User: The target is the bacterial flagellar export chaperone FliS: MAIVSPYEQYEMTKILSSSPLERVILLYRRSIGLLERSIEALDSNDLIGFSENIGKACKIIEYLLSVLDTERGGIVAENLAKLYDFSLFTLTSSNISKDREGILRVKNILTGLLESWEEIKRYG
The starting design is a 66-residue minibinder: MSEEERRFIRAAFRLEVYAPEPLLALEGGEEPSEEEREEIREAAREFLEEFDSPEELLEFFLGIFR

In silico complex, binder last:
């Protein structure tokens, strides 16, 4: 059994104890931050940091895709699934080609969606 | 209607509008026309009208994620 740092244990506990929407919001914020750091890394010629931050963001988006309930969420969930799929394709392509604009495009998509999720959660 | 309810309805409307717009640009390779944007807005309004109350709409959004 691996021993995790106190910070990592706190993050895991917070995510695991959150409601589904709270968890999604936390993961959106984390992925946006990772994409911001990847852009900063690219601007500083840190290609390792660029790729590592993108990879971490992709894992979060894969998780978001895996927890969509397309039966209950109908067309909203279907469109979100397509957007997550587009985001994964765009991030992977941008990582290979070092395409700053592709990373920014995905960050902007996630930011707009996050704003709506935050308002929906605030109402509930 | 309270201000909190108005913000919630606006956020739900934006989510319905915001999700389809990037998908249309992907398919056509260009930004959606004003006609396409209006079709998206009308579909979003029709979607919101399917709910009898803000509480019913909230339950829908809370159930999108497992």
């Amino acid at each position: 059994m691996a021993i995790v740092s106190p910070y990592e244990q706190y993050e895991m506990t917070k995510i695991l104890s959150s409601s589904p929407l709270e968890r999604v919001i936390l993961l959106y914020r984390r992925s946006i931050g990772l994409l911001e750091r990847s852009i900063e890394a690219l601007d500083s010629n840190d290609l390792i940091g660029f790729s590592e931050n993108i990879g971490k963001a992709c894992k979060i988006i894969e998780y978001l895709l895996s927890v969509l309930d397309t039966e209950r969420g109908g067309i909203v969930a279907e469109n979100l699934a397509k957007l997550y799929d587009f985001s994964l394709f765009t991030l992977t392509s941008s990582n290979i080609s070092k395409d700053r604009e592709g990373i920014l495009r995905v960050k902007n998509i996630l930011t707009g969606l996050l704003e709506s999720w935050e308002e929906i959660k605030r109402y509930g | 209607m309270s201000e909190e309810e108005r913000r919630f309805i606006r956020a739900a409307f934006r989510l319905e509008v915001y999700a389809p717009e990037p998908l249309l640009a992907l398919e056509g390779g260009e930004e959606p026309s004003e006609e396409e944007r209006e079709e998206i807005r009308e579909a979003a309004r029709e979607f919101l009208e399917e709910f009898d109350s803000p509480e019913e709409l909230l339950e829908f959004f809370l159930g999108i994620f497992r």
Where do they meet?

Reply: Binder helices 1 and 3 lie against a largely helical FliS surface that includes V76, L83, W117, I120 and Y123, while the binder's tail runs beside FliS V67 to D69. Every structure and outcome here is computed rather than measured. Each variant is compared with the parent, the best design so far.

User: What does P22E/F60H do? In binder helix 1, P22 touches target L83, and in helix 3, F60 touches target G73 and V76.

Reply: The predicted effect is strongly positive, making this the parent. E22 keeps L83 and adds target I109, while H60 trades V76 for a hydrogen bond to the G73 backbone. Removing proline may steady the helix, but neither swap is tested alone.

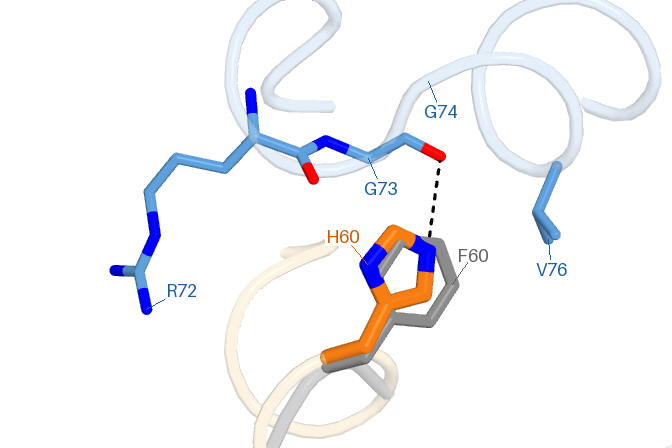
F60H near target G73 and V76, with the old side chain gray, the new one orange and target residues blue. Here and below, any dashes link polar atoms that lie close in one sampled model; the text counts only contacts that most of the models share.

User: And F65L? This tail phenylalanine packs against target V24, V67, L68 and W117.

Reply: Predicted binding is sharply reduced. L65 keeps only V24 of those, shifting toward target P20 and L21. Leucine probably cannot span this hydrophobic patch as the ring does.

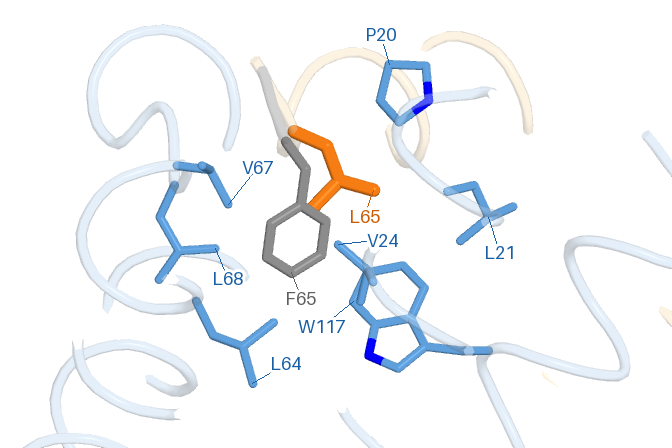
F65L among target V24, V67, L68 and W117.

User: What about L23P/R66E? Binder L23 touches target N79, K82, L83 and F86. R66 forms a backbone hydrogen bond with target V67 and a salt bridge with D69.

Reply: The predicted effect is strongly negative, and no reliable pose emerges. Proline could disrupt helix 1, and glutamate could repel D69.

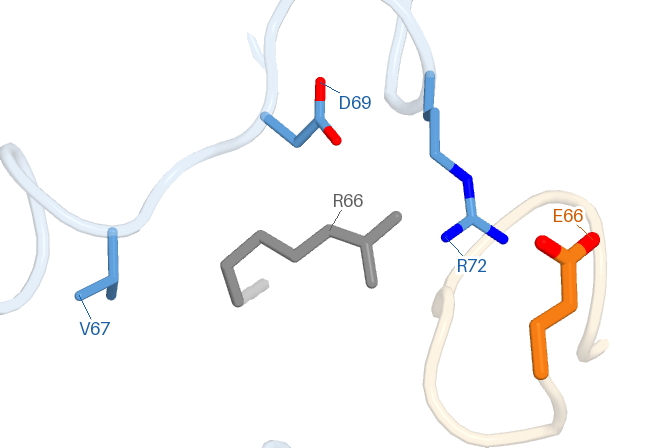
R66E near target V67 and D69, overlaid on the parent's pose.

User: How does A11L/E22D/H60T fare? A11 meets target S116 and E119, E22 touches L83 and I109, and H60 bonds to G73.

Reply: Predicted binding is greatly reduced, and the binder's placement is too uncertain to read contacts. Aspartate and threonine both suit helices poorly, which may contribute.

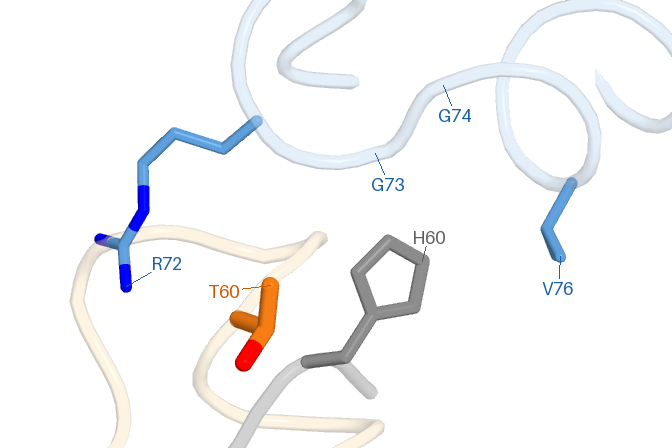
H60T near target G73 and V76, overlaid on the parent's pose.

User: Take F8L/L26V/L58F. F8 packs against target I120 and Y123, L26 against F86, R105 and I109, and L58 against Y123 and G124.

Reply: Predicted binding is improved, and all three carry forward. L8 keeps both partners, V26 keeps only F86, and F58 adds I120. The ring at 58 may cover that patch better, though the gain belongs to the set.

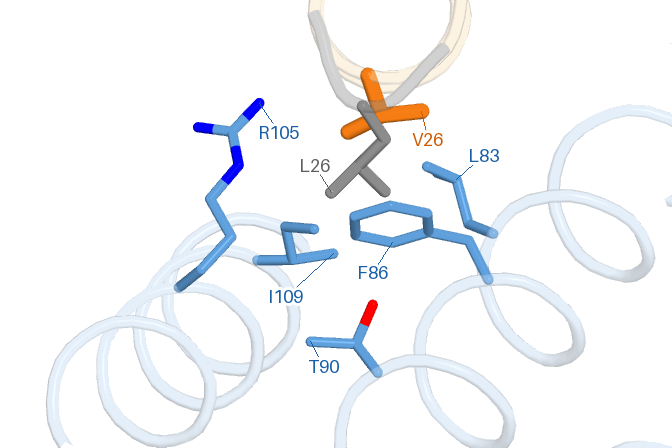
L26V near target F86, R105 and I109.

User: What about P20A? This helix 1 proline only grazes target N79.

Reply: The predicted effect is positive, so the parent takes A20. It also only grazes N79, but binder L15 gains target L113. Alanine restores a backbone NH, so the benefit probably comes from a more regular helix.

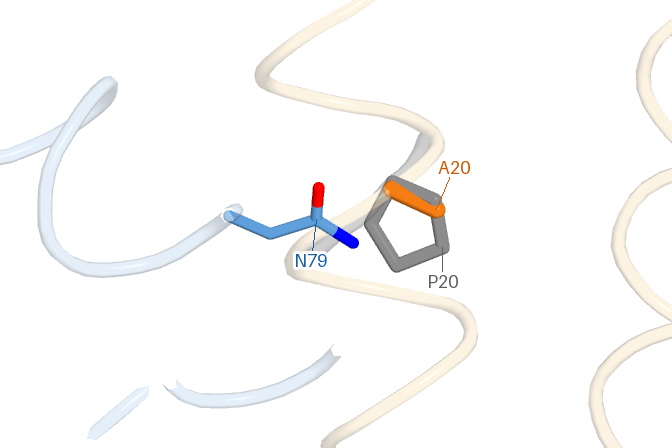
P20A beside target N79.

User: And L23F/A25M/R66K? L23 touches target N79, K82 and L83, A25 brushes R105, and R66 contacts V67 through D69.

Reply: Predicted binding is reduced by a wide margin. F23 retains only K82, M25 gains nothing, and K66 lacks arginine's hydrogen bond to the L68 backbone. The ring may be too bulky at 23.

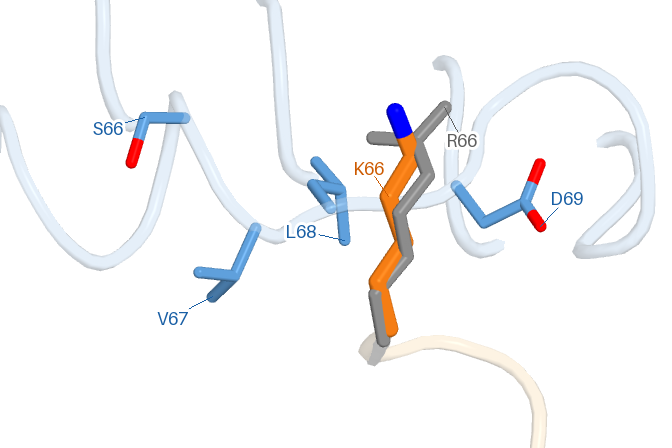
R66K beside target V67, L68 and D69.

User: How about L8V/A11L/F61Y? L8 touches target I120 and Y123, A11 touches E119, and F61, in helix 3, touches V76, W117 and I120.

Reply: Here the predicted effect is negative. L11 gains I120, but V8 loses it, and Y61 loses V76 and W117. Valine may be too short, and a hydroxyl may sit poorly among these nonpolar groups.

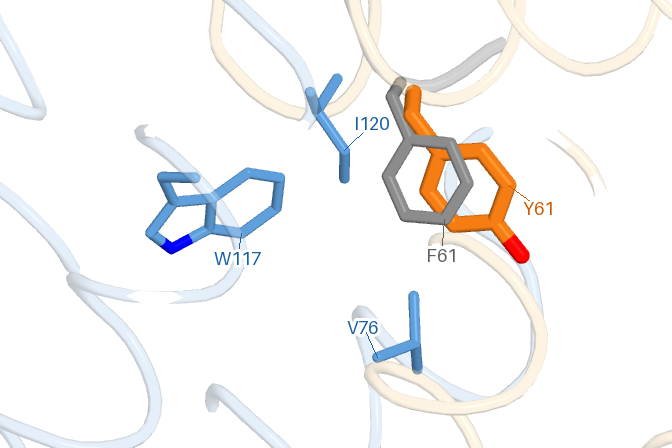
F61Y near target V76, W117 and I120.

User: What happens with L23A/H60F/I64L? L23 rests on target N79, K82 and L83, and H60 bonds to G73. I64 touches V76 and W117, with a backbone hydrogen bond to D69.

Reply: Predicted binding is improved, giving a new parent. A23 keeps all three partners, and F60 regains V76. Binder L64 trades V76 for L68 and G73, keeping its other contacts. Binder E27 also forms a salt bridge with target K82, perhaps because alanine lets helix 1 settle closer.

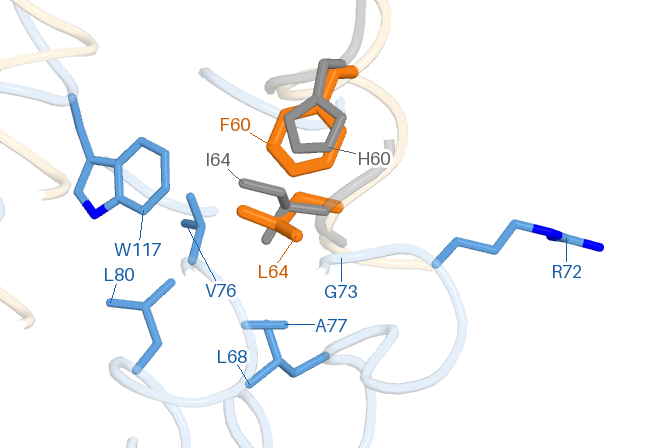
I64L and H60F near target L68, G73, V76 and W117.

User: And E16L? In helix 1, E16 touches target I75 and V76 and hydrogen-bonds to N79.

Reply: Predicted binding is essentially unchanged, so the parent stays. L16 keeps only V76, suggesting that the hydrogen bond is dispensable.

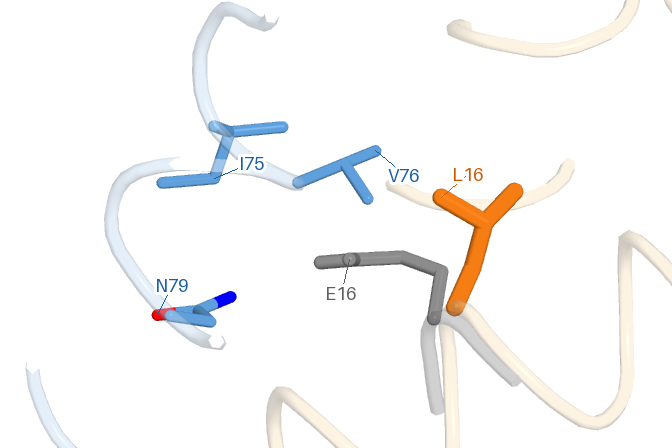
E16L near target I75, V76 and N79.

User: What of L15N/E16D/F65L? L15 packs against target S116, W117 and I120, and E16 against I75, V76 and N79. F65 now touches target V24, L64, V67, L68, Y84 and W117.

Reply: The predicted effect is heavily negative, with no dependable pose. F65L was already costly alone, and a polar asparagine beside W117 may add to the damage.

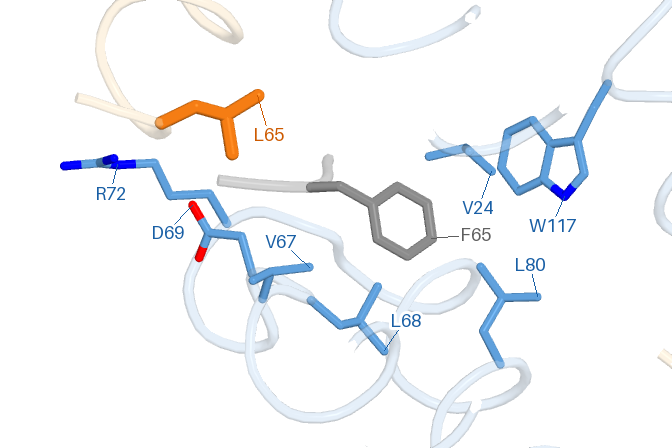
F65L near target V24, L68 and W117, overlaid on the parent's pose.

User: Consider E27P/F58L/F60I. E27 pairs with target K82, F58 covers I120, Y123 and G124, and F60 touches G73 and V76.

Reply: Predicted binding is much reduced. P27 has no lasting target contact, L58 loses I120, and I60 merely brushes R72. Losing a salt bridge and two rings' packing probably adds up.

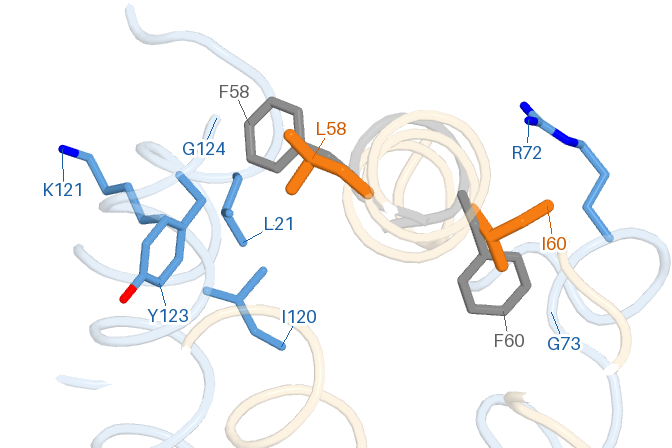
F58L and F60I near target R72, G73, I120 and Y123.

User: And R7L/E22D/F60W? R7 has no consistent target contact, E22 touches L83 and forms a salt bridge with R105, and F60 lies on G73 and V76.

Reply: This time predicted binding is reduced. L7 makes no consistent contact either, and W60 keeps both partners. D22 loses the salt bridge, plausibly because it is shorter, though the cause is not isolated.

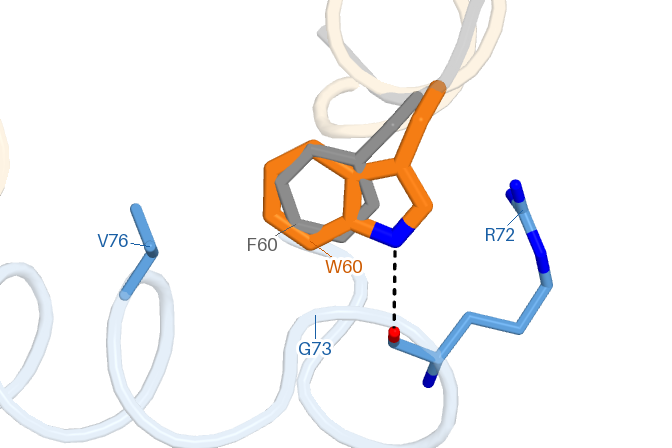
F60W beside target G73 and V76.

User: How does E4D/L15M/R66F do? E4 touches target Y123, L15 touches S116, W117 and I120, and R66 meets V67 and D69.

Reply: The predicted effect is negative. D4 nearly loses Y123, and M15 loses I120. F66 keeps the backbone bond to V67 but leaves D69 for target P20, R23 and Y63. Those new contacts apparently do not offset the losses.

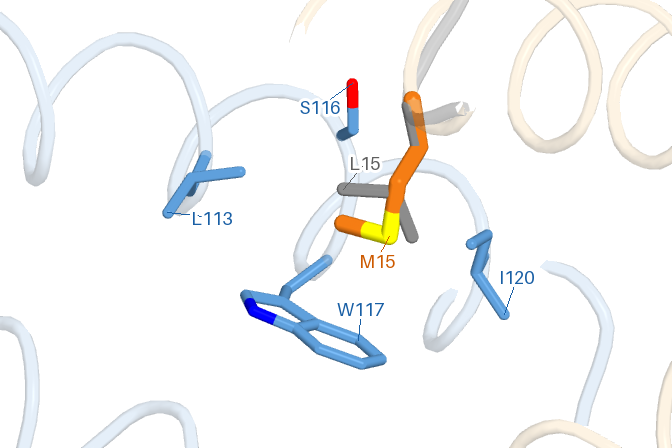
L15M near target S116, W117 and I120.

User: What about Y18F/E39R? Y18, in helix 1, packs against target I109, G112 and L113 and hydrogen-bonds to the N108 and I109 backbone. E39, in helix 2, has no regular target contact.

Reply: The predicted effect is neutral. F18 keeps the packing without the hydrogen bonds, and R39 stays out of the interface. The hydroxyl seems optional.

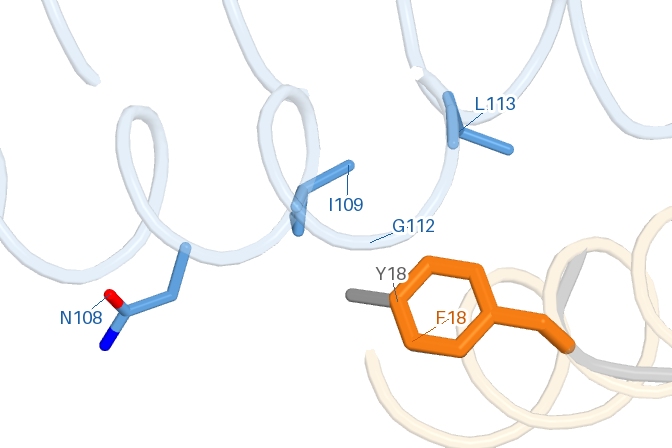
Y18F near target N108, I109, G112 and L113.

User: And E5D? In helix 1, E5 just skims target Y123.

Reply: Predicted binding is about the same. D5 hydrogen-bonds to Y123, but such a bond at the interface's edge may gain little over bonding to water.

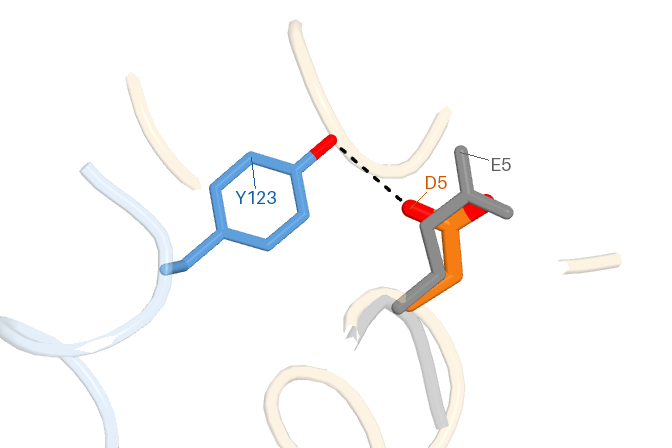
E5D beside target Y123.

User: How about Y18F/A25E? Y18 has those same contacts from target N108 to L113, and A25 grazes R105.

Reply: Predicted binding is effectively unchanged. F18 again keeps its packing, and E25 forms a salt bridge with R105. Either both swaps matter little or they cancel.

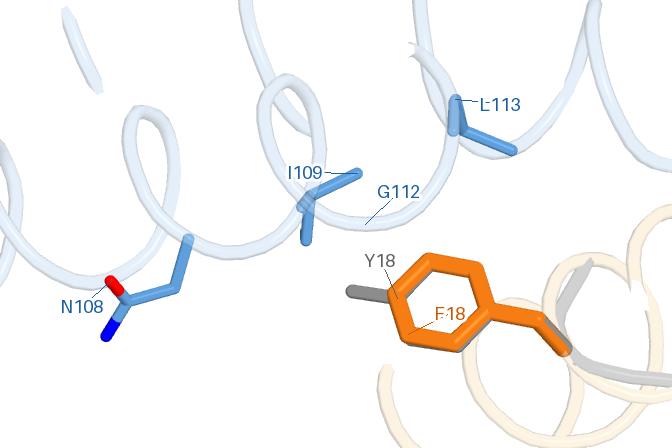
Y18F against target I109, G112 and L113.

User: Which design is best overall?

Reply: The parent formed by L23A/H60F/I64L, whose predicted binding is greatly improved over the start, with a confidently modelled interface. Its net swaps are F8L/P20A/P22E/L23A/L26V/L58F/I64L, giving: MSEEERRLIRAAFRLEVYAAEEALAVEGGEEPSEEEREEIREAAREFLEEFDSPEELFEFFLGLFR

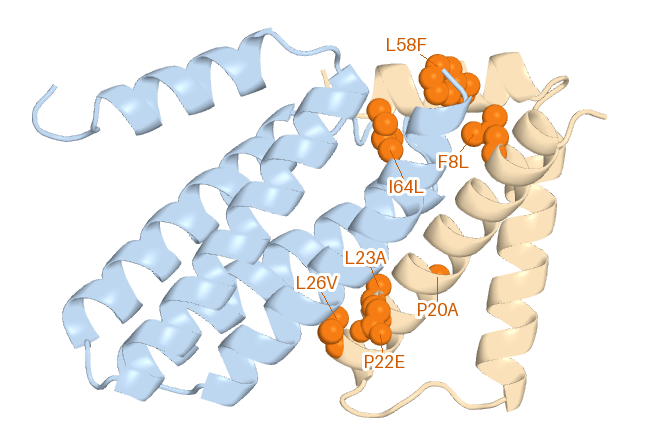
The final complex, with FliS pale blue, the binder pale orange and side chains that differ from the start as orange spheres.

User: So what does FliS want from a binder?

Reply: The predictions favor hydrophobic packing around target W117, I120 and Y123. The clearest case is binder F65, in the patch formed by target V24, V67, L68 and W117. Evidence from combined swaps also supports binder leucines at 8, 15 and 64 and phenylalanines at 58 and 61, with F60 or H60 against target G73.

Along helix 1, they favor alanine at 20, a small side chain at 23, and tyrosine or phenylalanine at 18. Binder E22 and E27 pair with target R105 and K82, and R66 lies against target D69, though the extra polar contacts tried at 5 and 25 bring no evident gain.

Avoid leucine at 65 and proline at 20. More tentatively, avoid other prolines in helix 1, bulk at 23, aspartate at 22, polar groups at 15 or 61, β-branched residues at 60 and replacing R66.